# Fitting an antibody to an acidic edge of dihydrodipicolinate reductase

The target was dihydrodipicolinate reductase from a Rhodobiaceae bacterium, possibly just one domain of it, and the binder was an antibody Fv. All structures and binding effects described here are computed predictions, not measurements.

Target sequence: MKRLSFLVLAIFALGFTGSAHAQGGSGPAIDVAGKYDVEGENSDGTTYSGTAEIIMTGRGTCTIRWVFGDENAEGICMVRGRIFTSAYWLKGAVGLASYDIRDDGSMHGLWTLSDDDEPGTETLTLSK

Starting design: VH: EVQLLESGGGLVQPGGSLRLSCAASGFTNPFAGMSWVRQAPGKGLEWVSAIAGIRDVTYYADSVKGRFTISRDNSKNTLYLQMNSLRAEDTAVYYCAKKKRRIFYWGQGTLVTVSS VL: DIQMTQSPSSLSASVGDRVTITCRASQSFYSSINWYQQKPGKAPKLLIYATSKLQSGVPSRFSGSGSGTDFTLTISSLQPEDFATYYCQQSDVGAVLTFGQGTKVEIK

Predicted structure:
């Protein structure tokens, strides 16, 4: 079940009557807060796993912290539509990540670091 | 087709200074991490210093902090190591290394000899 | 600071022997290890990257394995050209390199 589905239905019920509102009004962002299991692949083909926690900080904005064994990454993030993006810091490198938010609440995307020349991949799955 | 060529090694007195250079070619990311690694005669590989990212964040081994300065000119793909207050223990072959696809590629090295 | 400890520091072996070199990291990471071969007067040569992947042109008698803090380089049947010093190096994000102290493989 998508949280956006409830909000989209409410928006439609409230009066799409052919006004400029139809130009993609500002509905609530998908709430991605929670704890996630992380599975990913580095640009060299090695795999990694860990956890992440996302805490909403405002309308469609958040913080995220990853833990991979004794390593940590942290950053800020933003949700727009079904796109989750993050800027993060990891051991002296600045990174960007962009994920598609799927219907089951999982997120799959690409990430890069400022000192890397090929992206990695990563999936975030809500922890049970 | 990546290449790294170190230069600037030589004989220097204790307490002296030397500046190493490394010309890199065939790399696509000018901000990729670069390192200096040294090897003293008959000894193992020792990491010395690194520089990485858009902000050129620098890192130093404890053995060289305060004496060595890493820098680079990303527009020329050239790495530098300014070595001051040199000691006999700094005698080594100095290698330049640059990251591509998470693999570090190495030059052939340049010899620094610190001797009276 | 991260340390990589190789074992043994040296070994003697005959042509045809199976050789195993171990490398232990001081901390648990989701990291990978590279392995290098070095002969006297030469720059180190990459053999294994990403813990277990053979670099192009490296003979299949070389293999790497491990995870967490414990990693292994294996030479299944030692050849005359394999007498050299071997180094593990932790592959991590950033540009700081951490090397093991080396393992010298000598002819028995």
């Amino acid at each position: 079940m998508k949280r956006l589905s409830f909000l989209v239905l409410a928006i439609f019920a409230l009066g799409f009557t052919g006004s400029a509102h139809a130009q993609g009004g500002s509905g609530p962002a998908i709430d991605v807060a929670g704890k996630y299991d992380v599975e990913g692949e580095n640009s060299d083909g090695t795999t990694y796993s860990g956890t992440a926690e996302i805490i909403m900080t405002g309308r469609g904005t958040c913080t995220i912290r990853w833990v991979f064994g004794d390593e940590n990454a942290e950053g800020i993030c933003m949700v727009r539509g079904r796109i989750f993006t993050s800027a993060y810091w990891l051991k002296g490198a600045v990174g960007l990540a962009s994920y598609d938010i799927r219907d089951d609440g999982s997120m799959h995307g690409l990430w890069t670091l400022s000192d890397d020349d090929e992206p990695g991949t990563e999936t975030l799955t809500l922890s049970k | 087709e990546v290449q790294l060529l170190e230069s600037g090694g030589g004989l220097v007195q204790p307490g002296g200074s030397l500046r190493l250079s490394c010309a890199a070619s065939g790399f696509t990311n000018p901000f990729a991490g670069m390192s200096w690694v040294r090897q003293a005669p008959g000894k193992g590989l020792e990491w010395v210093s690194a520089i990485a990212g858009i902000r050129d964040v620098t890192y130093y081994a404890d053995s060289v902090k305060g004496r060595f300065t890493i820098s680079r000119d990303n527009s020329k793909n050239t790495l530098y190591l300014q070595m001051n207050s040199l000691r006999a223990e700094d005698t080594a072959v100095y290698y330049c290394a640059k990251k591509k696809r998470r693999i570090f590629y190495w030059g052939q090295g340049t010899l620094v000899t610190v001797s009276s | 600071d991260i340390q990589m400890t190789q074992s043994p520091s040296s070994l003697s072996a005959s042509v045809g022997d199976r050789v195993t070199i171990t490398c232990r990291a001081s901390q648990s990471f989701y990291s990978s290890i590279n392995w290098y071969q070095q002969k006297p007067g030469k720059a180190p040569k990459l053999l294994i990257y990403a813990t277990s992947k053979l670099q192009s042109g490296v003979p299949s008698r070389f293999s790497g394995s491990g995870s967490g803090t414990d990693f292994t380089l294996t030479i299944s049947s030692l050849q005359p050209e394999d007498f050299a010093t071997y180094y593990c190096q932790q592959s991590d994000v950033g540009a700081v390199l951490t090397f093991g102290q080396g393992t010298k493989v000598e002819i028995k």

Residues are numbered sequentially along each chain, not by an antibody scheme.

The starting design set its basic CDR-H3 against acidic target loops, with heavy-chain K99, R101 and R102 forming salt bridges to target D115, E118 and D116, respectively. Alongside, light-chain Y30 lay against target F68, while light-chain D92 and V93 met the target around L90 and K91. Each new design was built on, and compared with, the best so far, called the baseline.

## 1. Heavy-chain R102E + light-chain S32D

Heavy-chain R102 in CDR-H3 hydrogen-bonded to target N42, lay against D44 and paired with D116. Light-chain S32 in CDR-L1 only grazed target D44 and T46.

The design ranked far worse and was dropped. It could not be placed reliably, probably because both swaps brought negative charge toward target aspartates.

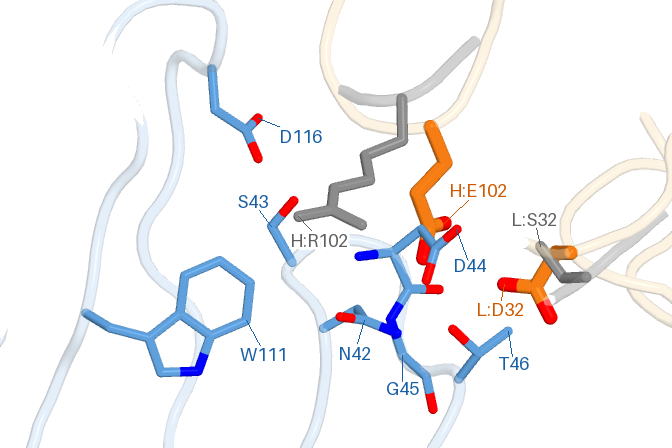
Heavy-chain R102E + light-chain S32D laid onto the earlier pose near target N42, D44 and D116, with old side chains gray, new ones orange and target residues blue. Each close-up shows one of several predicted models, with close polar atoms joined by dashes; the text goes by what most predictions agree on, which may be fewer bonds.

## 2. Heavy-chain T28D + light-chain A95I

Both old residues were marginal: heavy-chain T28 in CDR-H1 brushed target D117, and light-chain A95 in CDR-L3 brushed target D115.

Predicted binding fell sharply, so neither swap was kept. No dependable pose emerged. An aspartate near target D117 may have been repelled, though the branched isoleucine could also have fitted poorly.

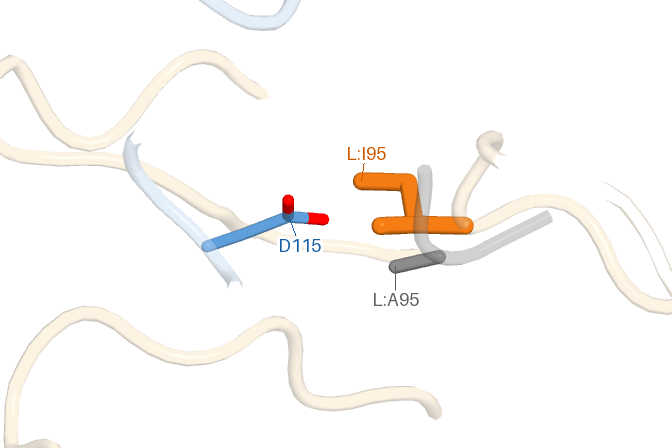
Light-chain A95I laid onto the earlier pose beside target D115.

## 3. Heavy-chain G33R + R102S

Heavy-chain G33 in CDR-H1 sat at the fringe of target D115, while heavy-chain R102 linked target N42, D44 and D116.

This pair was predicted to bind much worse and was discarded. Its placement was uncertain. Serine presumably lacked the reach and charge of the lost arginine, and there may have been no room for a new one in place of glycine.

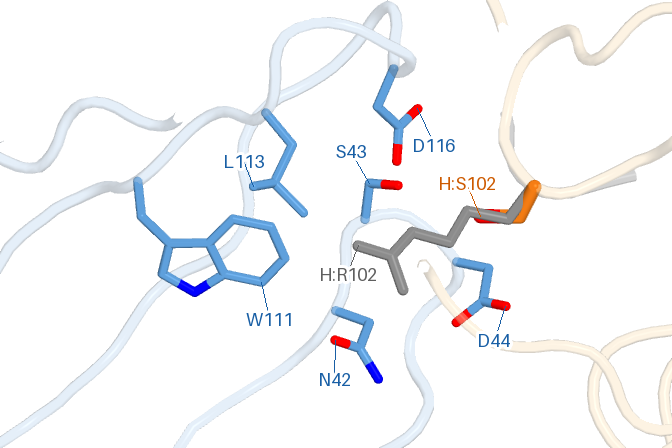
Heavy-chain R102S with target N42, D44 and D116.

## 4. Heavy-chain A52L + light-chain A95Y

Heavy-chain A52 in CDR-H2 and light-chain A95 each made only glancing contact with target D115.

The design ranked about the same, and the baseline stood. In a shifted pose, the leucine rested on target G92 and the tyrosine on target K91. Heavy-chain R102 gained a salt bridge to target D44 but lost its hydrogen bond to N42, so gains and losses may have cancelled.

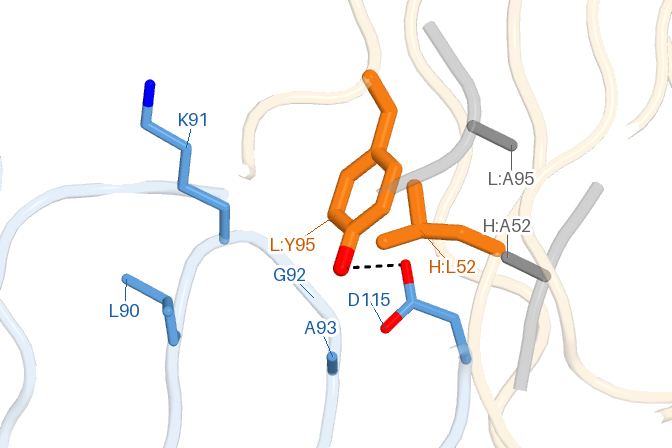
Heavy-chain A52L + light-chain A95Y with target K91, G92 and D115.

## 5. Heavy-chain K99Y + K100H

In CDR-H3, heavy-chain K99 formed a salt bridge with target D115, and K100 just reached target D117.

The result ranked far below the baseline and was set aside, with no trustworthy pose. Replacing both lysines with largely neutral rings probably weakened the attraction to the acidic loop.

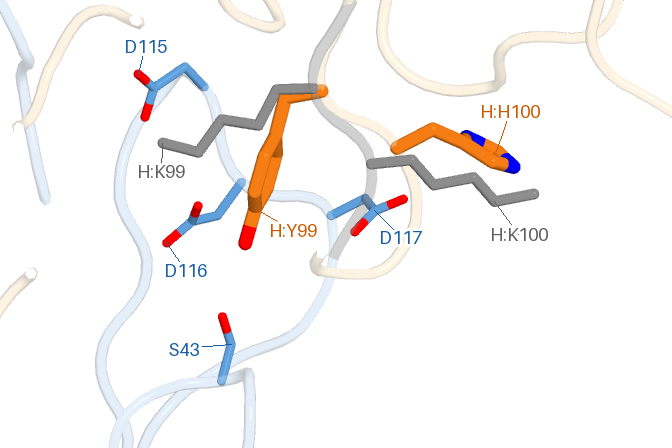
Heavy-chain K99Y + K100H with target D115, D116 and D117.

## 6. Heavy-chain N29S + light-chain Y30Q

Heavy-chain N29 in CDR-H1 hydrogen-bonded to the backbone of target S114 and D116. Light-chain Y30 in CDR-L1 lay across target S49, F68 and G69.

The design was predicted to bind worse and went no further. Its pose was unresolved, but serine may have been too short for those backbone bonds, and glutamine offered no ring to pack with.

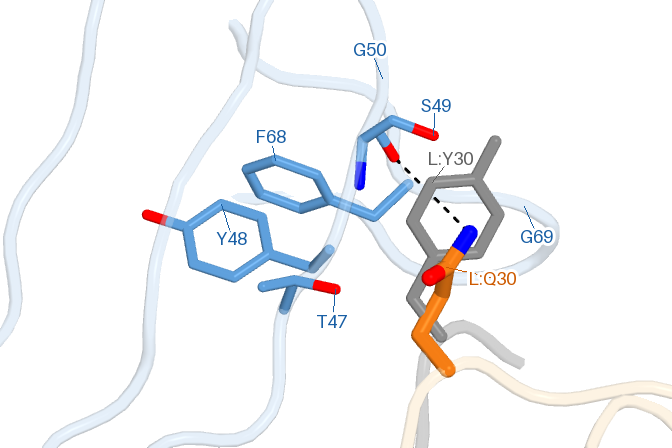
Light-chain Y30Q with target S49, F68 and G69.

## 7. Light-chain A50S + D92S

Light-chain A50 in CDR-L2 skimmed target D44 and T46. Light-chain D92 in CDR-L3 paired with target K91, although it also sat near the like-charged E71.

These swaps ranked far worse and were abandoned. The model found no convincing placement. The salt bridge may have been worth more than relief from the repulsion, but the alanine swap could have contributed too.

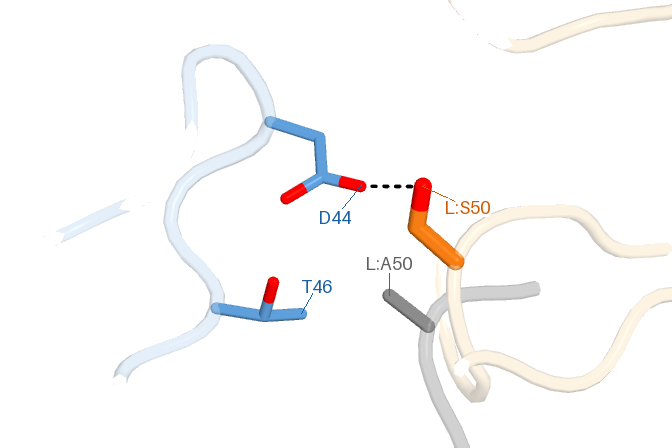
Light-chain A50S with target D44 and T46.

## 8. Heavy-chain R101L + R102T

Heavy-chain R101 paired with target E118 and hydrogen-bonded through its backbone to D117. Its neighbor R102 held target N42, D44 and D116.

Much weaker binding was predicted, leaving the baseline unchanged. The pose was again unreliable, plausibly because neither new side chain could form a salt bridge.

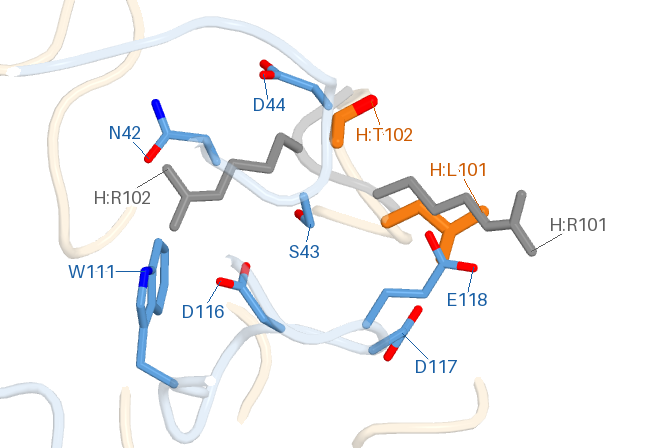
Heavy-chain R101L + R102T with target N42, D44, D116, D117 and E118.

## 9. Light-chain S32N + Y49F

Light-chain S32 lay at the edge of target D44 and T46, and the framework residue Y49 had no consistent target contact.

The ranking hardly moved, and the swaps were not adopted. Neither new residue engaged the target steadily, which probably explains the tolerance, although the pose shifted and heavy-chain R102 lost its hydrogen bond to target N42.

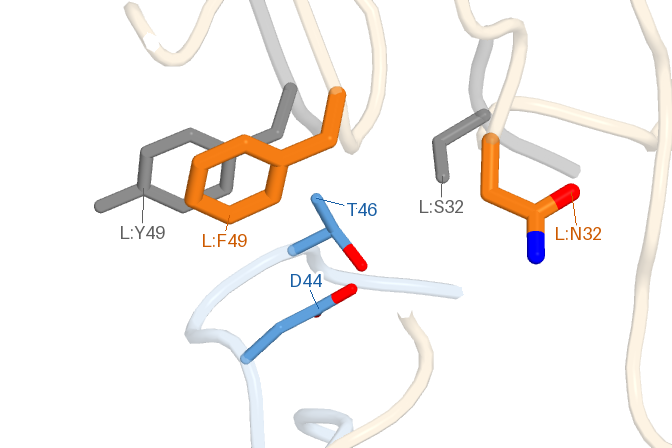
Light-chain S32N + Y49F with target D44 and T46.

## 10. Heavy-chain R101K + light-chain G94R

Heavy-chain R101 engaged target D117 and E118, while light-chain G94 in CDR-L3 made only faint contact with target D115.

This design ranked better and became the baseline. The lysine preserved the old contacts, and the new arginine packed against target K91 despite their like charges. As the pose shifted, light-chain S28 gained a hydrogen bond to target E71, and light-chain F29 gained packing on target Y48 and a backbone bond to N42. That reseating of CDR-L1 may explain the gain, which cannot be assigned to either swap alone.

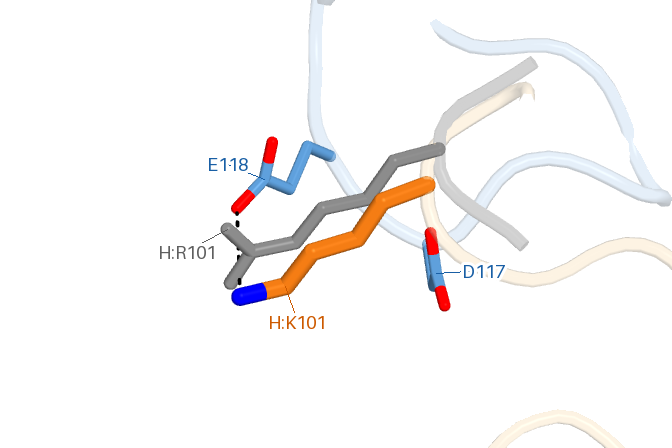
Heavy-chain R101K with target D117 and E118.

## 11. Heavy-chain R102Y + light-chain Y30W

Heavy-chain R102 still linked target N42, D44 and D116. Light-chain Y30 now rested on target L113 and hydrogen-bonded to D116.

The pair was predicted to bind worse and was not retained. The tyrosine packed on target S43 and D44, and the tryptophan on target F68, L90 and L113, but neither bonded to D116. The recent hydrogen bonds from light-chain S28 and F29 also vanished, as did heavy-chain I54's packing on target S114. Aromatic bulk apparently could not repay the lost polar contacts.

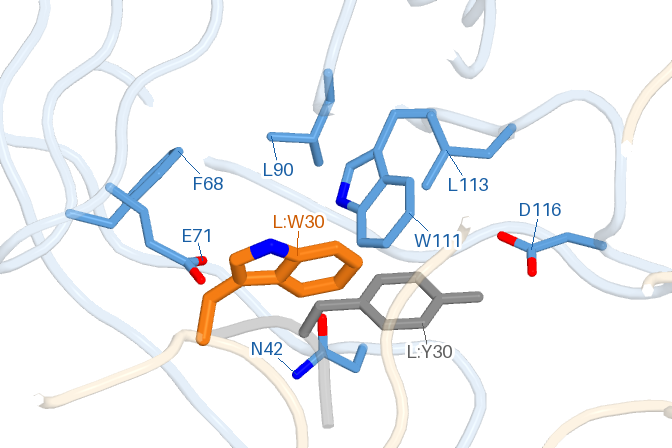
Light-chain Y30W with target F68, L90, L113 and D116.

## 12. Heavy-chain I54P

Heavy-chain I54 in CDR-H2 packed against target S114.

Proline ranked better and was carried forward. It only brushed target V94 and S114, so its own contacts do not explain the result. Elsewhere, heavy-chain K101 settled onto target D117, light-chain F29 reached target W111, and light-chain Y30 hydrogen-bonded to target D115. A stiffer CDR-H2 may have helped the other loops seat.

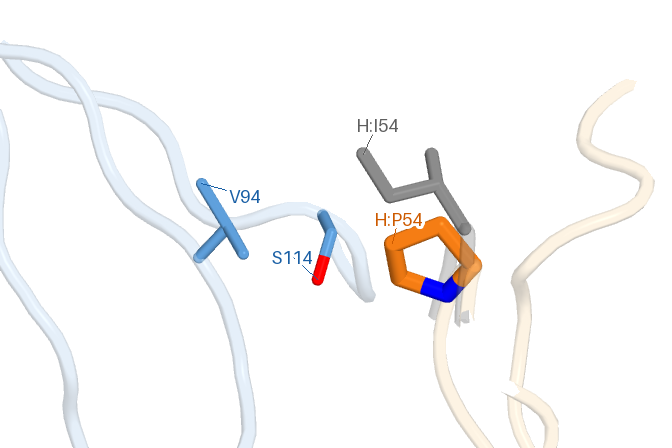
Heavy-chain I54P with target V94 and S114.

## 13. Light-chain R94V + A95S

Light-chain R94 lay against the like-charged target K91, and light-chain A95 by now had no stable contact.

Predicted binding improved, making this the new baseline. The valine packed along target K91, G92 and A93, and the serine hydrogen-bonded to target D115. Heavy-chain V57 and Y59 also engaged target G92, and heavy-chain N29 bonded to target D117. Relieving the repulsion and adding a small hydrogen-bond donor could both have helped.

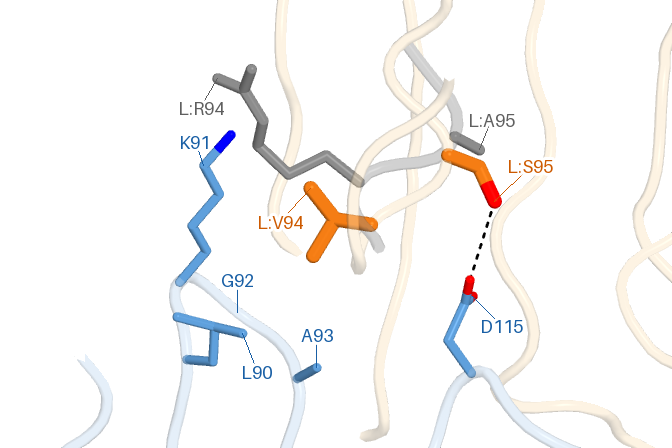
Light-chain R94V + A95S with target K91, G92, A93 and D115.

## 14. Heavy-chain R55P + Y59R

In CDR-H2, heavy-chain R55 had no lasting target contact, while Y59 hydrogen-bonded to the backbone of target G92.

The design ranked worse, so the baseline was kept. The proline grazed target V94, and the arginine bonded to the backbone of target K91. Heavy-chain K99 gained a salt bridge to target D116, but heavy-chain N29, P54 and R102 lost their respective contacts with target S114, V94 and N42. Consecutive prolines may have distorted the loop, or the arginine may have sat poorly near a lysine.

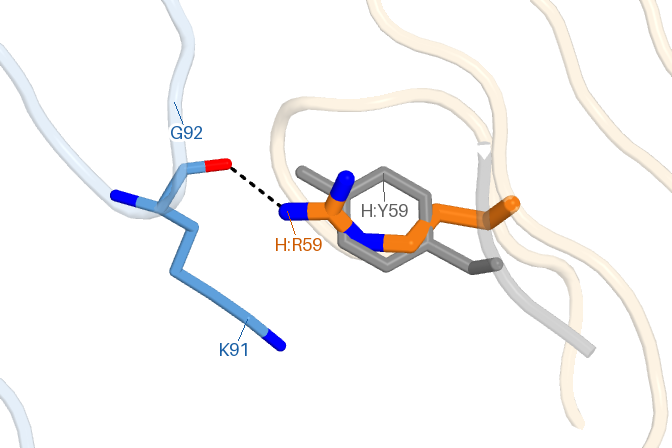
Heavy-chain Y59R with target K91 and G92.

## The final design

Design 13 was the best overall, differing from the start by heavy-chain I54P + R101K and light-chain G94V + A95S. It ranked far better than the starting design, although its predicted interface was only moderately confident.

Final design: VH: EVQLLESGGGLVQPGGSLRLSCAASGFTNPFAGMSWVRQAPGKGLEWVSAIAGPRDVTYYADSVKGRFTISRDNSKNTLYLQMNSLRAEDTAVYYCAKKKKRIFYWGQGTLVTVSS VL: DIQMTQSPSSLSASVGDRVTITCRASQSFYSSINWYQQKPGKAPKLLIYATSKLQSGVPSRFSGSGSGTDFTLTISSLQPEDFATYYCQQSDVVSVLTFGQGTKVEIK

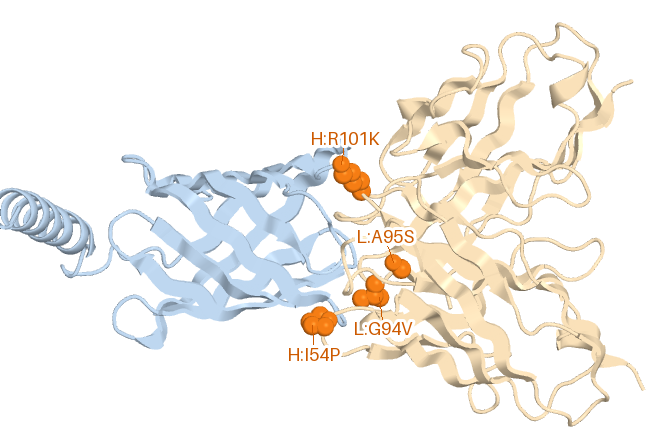
The final complex, with the target pale blue, the binder pale orange and side chains that differ from the start as orange spheres.

## What this target wants

The predictions favored a basic CDR-H3 facing target D44 and D115 through E118, with lysine at heavy-chain 99, lysine or arginine at 101, and arginine at 102. Every design replacing heavy-chain R102 ranked worse, though each also carried another swap. Nearby, the best design used heavy-chain N29 and light-chain Y30 and S95 to hydrogen-bond to the acidic loop.

Target Y48, F68, L90 and L113 accommodated the aromatic light-chain F29. The K91–A93 stretch suited an acid at light-chain 92, compact valines at 93 and 94, and a hydrogen bond from heavy-chain Y59. Proline was favored at heavy-chain 54, the only swap tested alone.

The predictions argued against adding acids near the target's aspartates, stripping charge from CDR-H3, or trading polar contacts for bulk. More tentatively, they favored a neutral side chain over a positive one against target K91.